User: The target is an Ig-like domain-containing protein of the pesticidal crystal protein Cry22Aa type, from Gemella, possibly just one domain of it: MAQNDKNVVTEDKVTFRLCDDCLGVNLKTLIPKLKKKAPNAEFIIGCQSYCGPGRTQTFTLVNSRICIADTEVELMPLVDEKLRDRMSAEDEEKYRKRLERRLERTFYFIIPENVTIKVGEEVDLGKEGIIARKAGKSYLDDLIIEGEVDNTKPGTYELVYKVTIDDKEHKRKRLITVVDENV

The starting design is a 92-residue minibinder: QTAKEKLREEFHEFVKNNKGIAKEYLKQELLRLFKKYGLTKPKEIVMKIARQILQEIEEKYNSEYYGGGYYIEFDEKDYKDFEEDVKDFFFQ

The predicted pose of the binder on its target:
């Protein structure tokens, strides 16, 4: 019998942590692939505080360790690596508790990237893509956007996106550059 | 190329490919890279290198011109958390 990996728990207790609120993650296709690799795995679905890359990439946590890739095909070898290279059960639980505690205090505030538009183009403030979240709670209802863009005049315009969380104001600057295509 | 330089390059590439990731996952990857490249002792040297690398990342991504979409800041609690991991995972 193959008992060649001294760091593998022989009872194969694996937890996959997955996001159901990330556009890049398709649980309908991802979960069956993960089940093939670890049929007795536990699945925990919910916010994993991994919002930026999960908007365009797929990912899973193997216990407490992140695997991320552009496609599920590319993700699978990374999952295989983490399944082979595991901490002891004691160390994994210790690190998992620390990671969860630390993630609860982490604040995500992601705004649209800087863009260049042509004179006359409408300015998209990008509200649909904004993330303002801490400990699973959204603060989008408290979002304030300051600044104006005159789309009829070439120039660089600054917008300031603001959210106040726990009496602290958080700001992100966004530059909108308006160019005259004919110059 | 030194182990430190290899670790630094690989970490910068990781951050570049994972913009928007929670900083807790960045610190986890950095810890893994210290282990991968055998830079696990002494603790004071590990922490000195970690501070340098995390400050480089912070400076690169928090400038006014790179503020759209990704903002990252490491404070003293982040460094204390990383030191706790170094002690517990490299000196156990």
């Amino acid at each position: 019998m193959a008992q060649n990996d001294k760091n593998v728990v022989t009872e194969d207790k694996v937890t996959f942590r997955l996001c159901d609120d990330c556009l890049g993650v398709n649980l309908k296709t991802l979960i069956p692939k993960l089940k093939k690799k670890a049929p007795n795995a536990e699945f925990i679905i919910g916010c994993q505080s991994y919002c930026g890359p999960g908007r365009t990439q797929t990912f899973t946590l193997v216990n407490s360790r992140i695997c991320i890739a552009d496609t599920e095909v590319e993700l699978m070898p990374l999952v295989d690596e983490k399944l082979r290279d595991r901490m002891s059960a004691e160390d994994e639980e210790k690190y998992r508790k620390r990671l969860e505690r630390r993630l609860e205090r982490t604040f995500y505030f992601i705004i649209p990237e800087n863009v260049t538009i042509k004179v006359g183009e409408e300015v998209d403030l990008g509200k649909e893509g904004i993330i303002a979240r801490k400990a699973g709670k959204s603060y989008l209802d408290d979002l304030i956007i300051e600044g104006e863009v005159d789309n009829t005049k070439p120039g660089t315009y600054e917008l300031v996106y603001k959210v106040t969380i726990d009496d602290k104001e958080h700001k992100r600057k966004r530059l909108i550059t308006v160019v005259d295509e004919n110059v | 190329q030194t182990a430190k330089e290899k670790l630094r390059e690989e970490f910068h590439e990781f951050v570049k490919n994972n913009k928007g990731i929670a900083k807790e996952y960045l610190k986890q990857e950095l810890l893994r890279l210290f282990k991968k490249y055998g830079l696990t002792k002494p603790k004071e040297i590990v922490m000195k290198i970690a501070r340098q690398i995390l400050q480089e990342i912070e400076e690169k991504y928090n400038s006014e011109y790179y503020g759209g979409g990704y903002y990252i800041e490491f404070d003293e609690k982040d460094y204390k958390d990383f030191e706790e991991d170094v002690k517990d995972f490299f000196f156990q």

Where do they meet?

Reply: Binder helix 2 sets Y25 among target Y50, I66 and L103. On helix 4, the binder's acidic D81, E84, D85 and D88 face an arginine patch formed by target R98, R102 and R105. All structures and binding effects here are computed, and none has been tested experimentally.

User: What does G20R/Y25M do, with the starting design as parent?

Reply: It is predicted to weaken binding sharply. In the parent, binder G20 grazes target G52, P53, Y108 and I110, while Y25 adds to its packing with a hydrogen bond to the target's Q48 backbone. The variant has no reliable placement. Crowding by arginine or loss of the ring could be responsible.

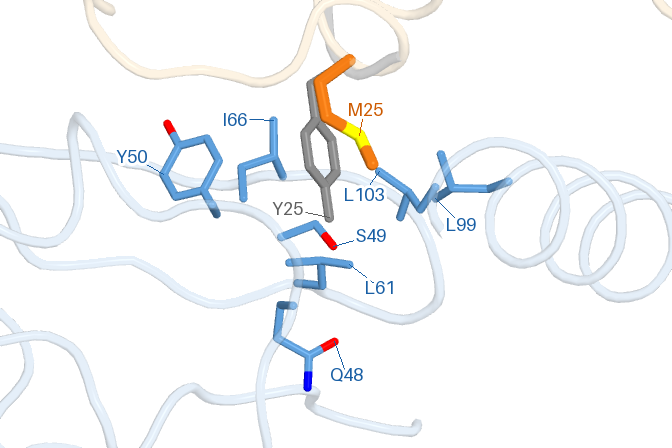
Y25M is overlaid on the parent's pose, with the old side chain gray, the new one orange, and target residues including Y50, I66 and L103 blue. These views use one predicted model apiece and draw its polar contacts as dashes; only those that persist from model to model count as bonds in the text.

User: What about Y25R/Y71K?

Reply: Predicted affinity decreases. The parent's Y71 rests against target R172, so lysine there may bring repulsion, while arginine at 25 would put a charge in largely nonpolar surroundings. Both are inferences, since the variant's position is uncertain.

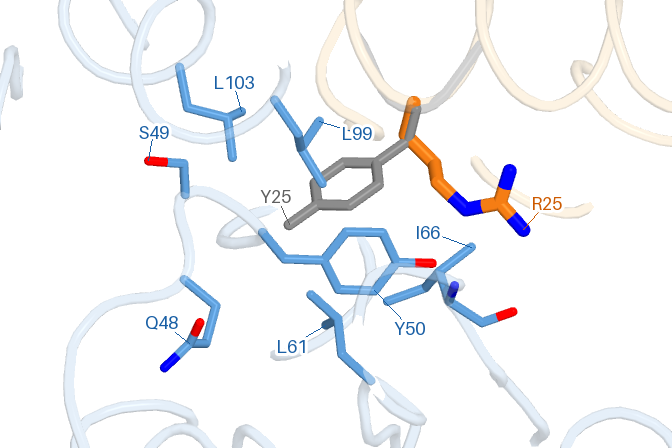
Y25R is overlaid on the parent's pose near target Y50, I66 and L103.

User: And Y25V/E64G?

Reply: This step is predicted to diminish binding, and no dependable complex emerges. Binder E64 has no stable target contact in this parent. Valine may be too short to replace the tyrosine, though glycine could also loosen the loop.

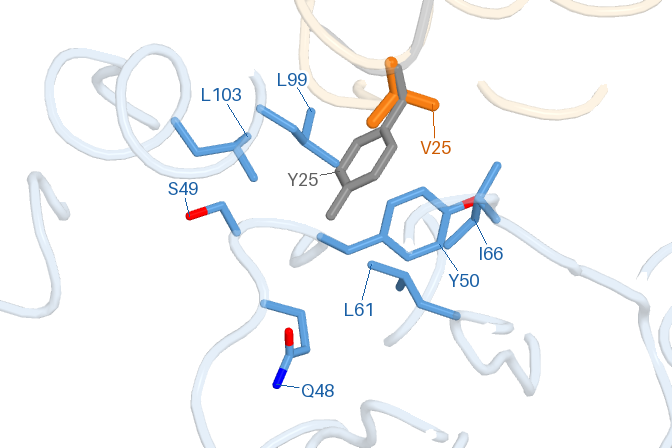
Y25V is superimposed on the parent's pose beside target Q48, Y50 and I66.

User: How does Y25L/G67N fare?

Reply: Predicted affinity decreases steeply. Binder G67 has no lasting partner to lose, and the variant's contacts cannot be assigned. Leucine keeps position 25 hydrophobic but lacks a flat ring, which may matter against target Y50 and I66.

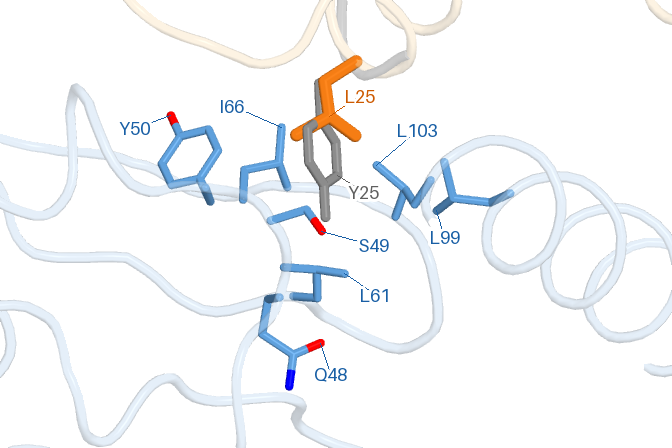
Y25L is laid onto the parent's pose among target Y50, I66 and L103.

User: What happens with G69Y/F89W?

Reply: The pair is predicted to weaken binding greatly. In the parent, binder G69 brushes target I111 and P112, and F89 lies against target D91 and Y95. Both mutations add bulk that may not fit, but there is no trustworthy pose to show a clash.

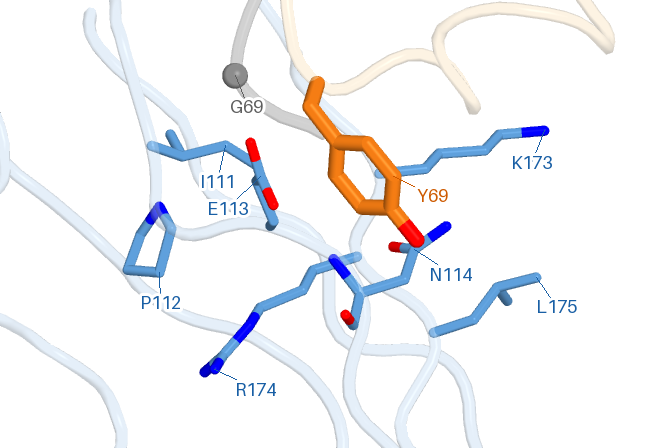
G69Y is overlaid on the parent's pose near target I111 and P112.

User: And E24D/G69V?

Reply: Predicted affinity decreases markedly, leaving the binder without a clear placement. Its E24 originally leans on target R102 and L103. Aspartate keeps the charge but shortens the reach, and valine may strain a loop shape that glycine allows. Either could account for the loss.

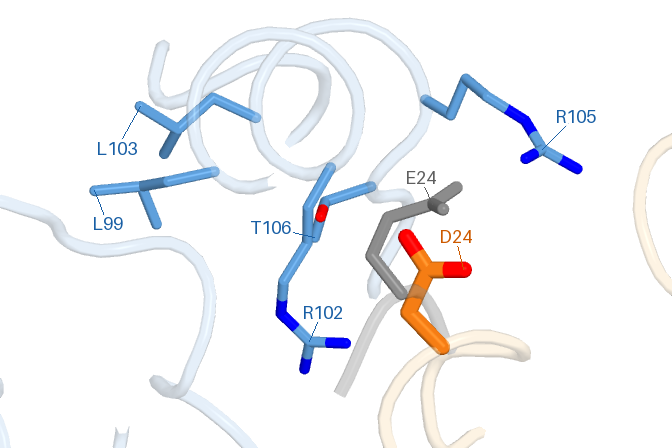
E24D is shown with target R102, L103 and T106.

User: What does I21Y/Y25L do?

Reply: It is predicted to diminish binding severely. Binder I21 and Y25 both touch target Y50 in the parent, so changing both may disrupt a shared hydrophobic patch. The new contacts are unresolved, and the starting design remains the parent.

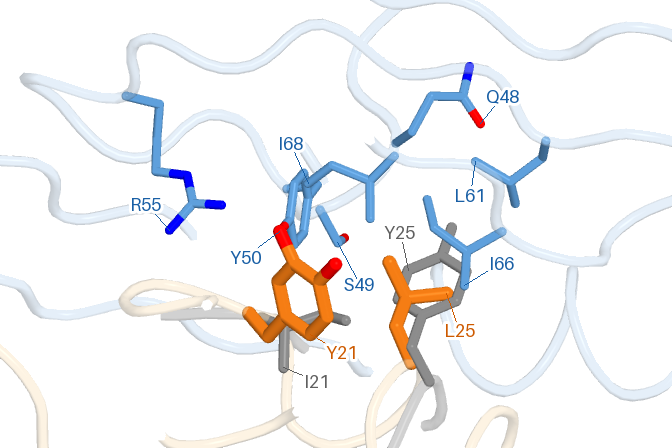
I21Y/Y25L is shown near target Y50, I66 and I68.

User: How about Y25F/R32F?

Reply: This step is predicted to strengthen binding, and it becomes the parent. Binder F25 gives up the hydrogen bond to target Q48 and the contact with Y50, keeps I66 and L103, and adds L99. The hydroxyl therefore seems dispensable.

Binder R32 sat near the like-charged target R65, whereas F32 lies against R65, D85 and M87, plausibly trading repulsion for packing. Elsewhere, binder L31 reaches target Y95 and F89 reaches target K94, while salt bridges from binder D81 to target R105 and binder E84 to target R98 disappear. Neither mutation can take the credit alone.

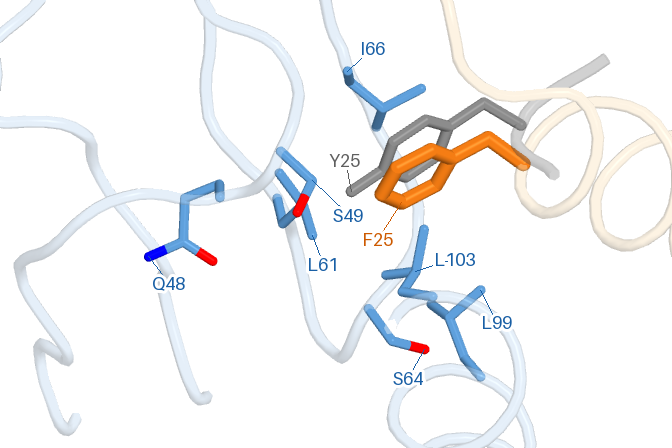
Y25F is shown among target I66, L99 and L103.

User: What does F14Y/A22P do to this parent?

Reply: Predicted affinity decreases. Binder P22 still touches target Y108 and adds Y50 and T106, but loses alanine's backbone hydrogen bond to Y108. Binder position 14, in helix 1, only skims target I66 with either ring. The lost bond or the added hydroxyl might be costly, but the contacts do not settle it.

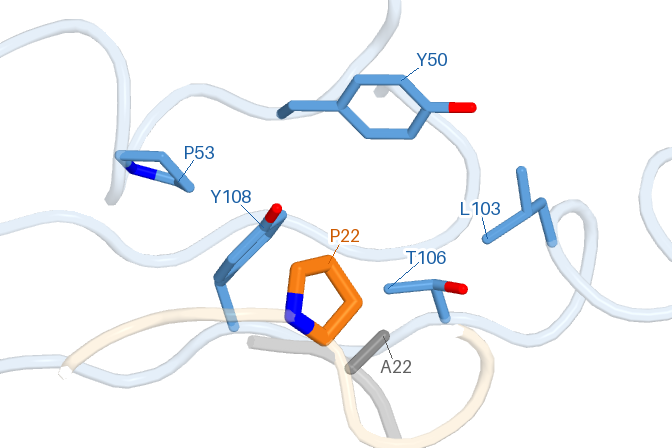
A22P is shown beside target Y50, T106 and Y108.

User: And I21M/G69D?

Reply: Binding is predicted to weaken sharply, with no reliable arrangement for the complex. In this parent, binder I21 contacts target I66, and G69 lightly meets the target stretch from I110 to E113. Flexible methionine may pack less well, or aspartate may be unwelcome near the acidic E113.

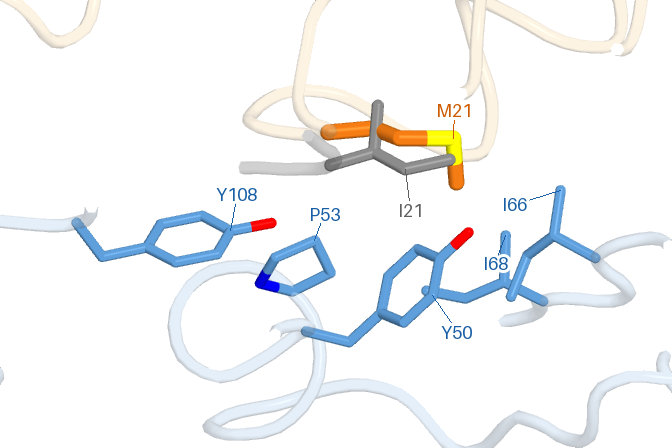
I21M is shown with target Y50, I66 and I68.

User: What comes of A22P/K77R?

Reply: It is predicted to boost binding greatly, and both mutations pass into the new parent. Binder P22 sits against target S49 and Y108, without alanine's backbone hydrogen bond. Binder R77, like the lysine before it, lies near the positive target R105. Binder Q28 gains hydrogen bonds to target Y95 and the I66 backbone, and E84 regains packing with target R98, although binder L31 leaves Y95.

Proline may stiffen the loop before helix 2 and help seat that helix. However, it also appears in the unfavorable F14Y/A22P, so the accompanying mutation matters, and R77's contacts do not explain the gain.

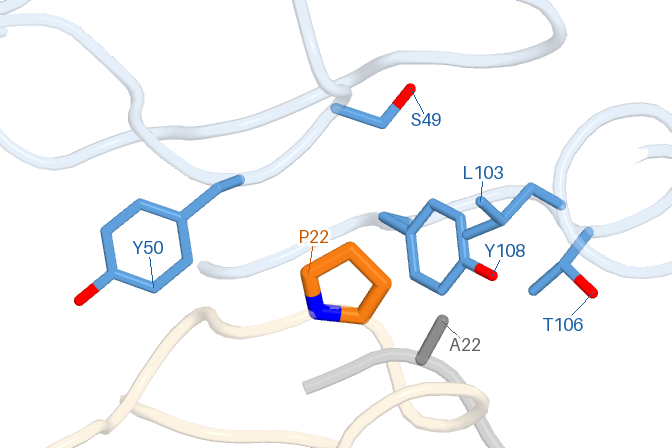
A22P is shown next to target S49, Y50 and Y108.

User: What about E64P/K80E?

Reply: Predicted affinity is essentially unchanged, so the parent stays. Binder E64 loses its salt bridge and packing with target K173, and proline only grazes target K171. Binder position 80 has no consistent partner either way. Binder Q28 swaps its newly gained hydrogen bonds for one to target S64. The K173 salt bridge appears nonessential, at least in this combination.

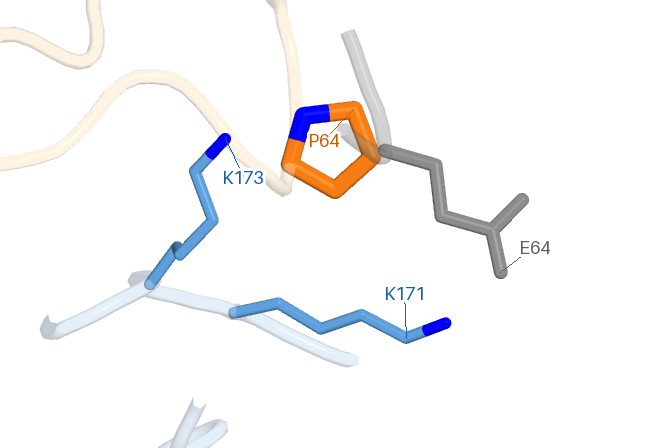
E64P is shown with target K171 and K173.

User: And K16E/L26I?

Reply: This step is predicted to leave binding about the same and is not carried forward. Neither binder position, in helices 1 and 2 respectively, steadily engages the target before or after. Other shifts may offset one another: binder G20 gains a backbone hydrogen bond to target Y108 and P22 meets target Y50, while Q28 loses its bonds to target I66 and Y95.

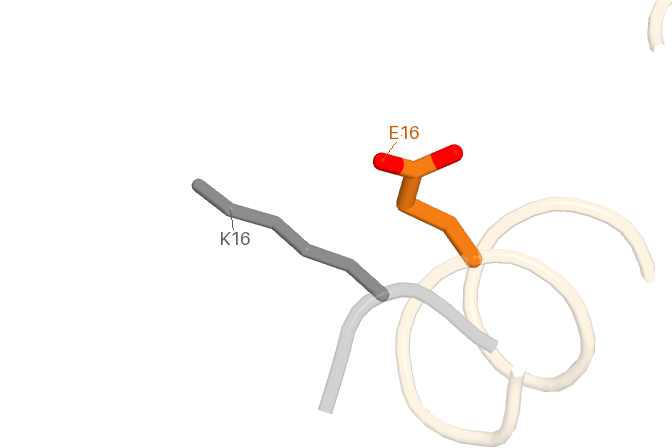
K16E is shown with no target residue near enough to draw.

User: How does E24V/F25M turn out?

Reply: Predicted affinity decreases greatly. Binder V24 still touches target R102 and L103 but cannot make glutamate's hydrogen bond to T106. Binder M25 keeps target L61, I66 and L103, exchanging L99 for Y50. New backbone hydrogen bonds from binder G20 to target R55 and Y108 do not compensate. The likely cost is losing the ring, the acid beside R102, or both.

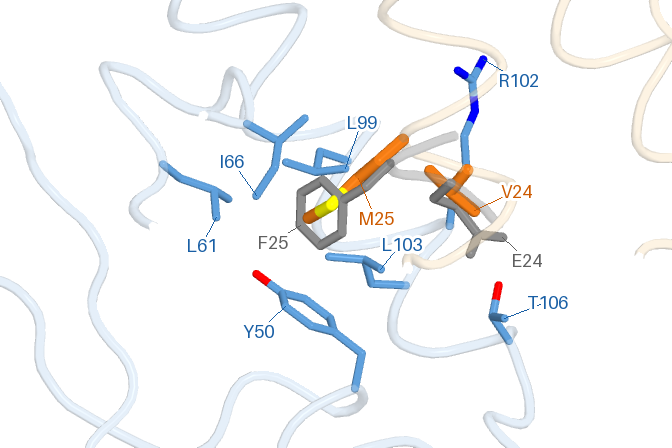
E24V/F25M is shown among target Y50, I66, R102, L103 and T106.

User: What does K41E/E64P do?

Reply: It is predicted to diminish binding sharply. Binder P64 again gives up the salt bridge to target K173, and Q28 loses its bond to the target's I66 backbone. Binder loop position 41 has no stable target contact with either charge. Because E64P/K80E tolerates similar losses, K41E may be harmful or K80E may have compensated. The contacts leave this unexplained.

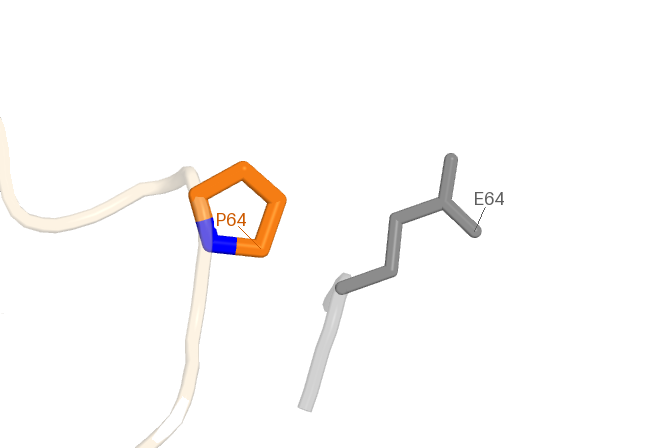
E64P is shown with the parent laid onto the variant's pose and no target residue within drawing range.

User: Which design comes out best overall?

Reply: The one carrying A22P/Y25F/R32F/K77R, with predicted affinity far above the starting design's: QTAKEKLREEFHEFVKNNKGIPKEFLKQELLFLFKKYGLTKPKEIVMKIARQILQEIEEKYNSEYYGGGYYIEFDERDYKDFEEDVKDFFFQ

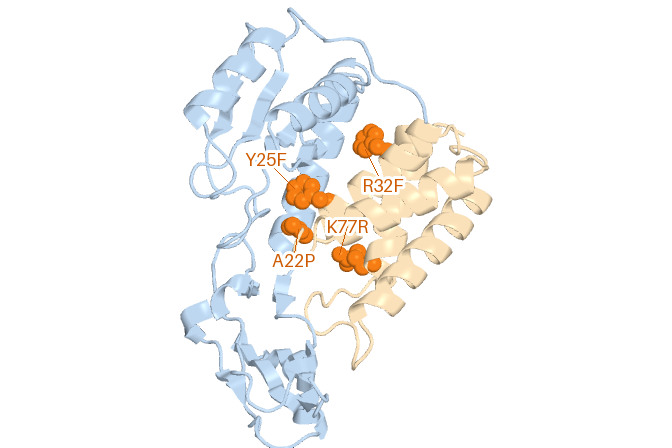
The whole complex shows the target in pale blue and the binder in pale orange, with the A22P/Y25F/R32F/K77R side chains as orange spheres.

User: What does this target want from a binder?

Reply: The predictions favor an aromatic ring at binder position 25, with phenylalanine nestled among target L61, I66, L99 and L103. Around it, they favor binder F32 against target R65 and M87, Q28 hydrogen bonding to target S64, I66 and Y95, and E24 reaching target T106. In the preceding loop, nonpolar I21 and P22 cover target Y50 and Y108. On helix 4, the best design keeps acidic D81, E84, D85 and D88 facing target R98 and R102, with the ring of binder F89 against target Y95.

The predictions disfavor variants with a nonaromatic residue at binder position 25, anything larger than glycine tried at 69, or replacements for I21 or E24. A positive charge facing target R65 also seems worth avoiding. Every step changes two residues, so these single-position preferences remain inferences.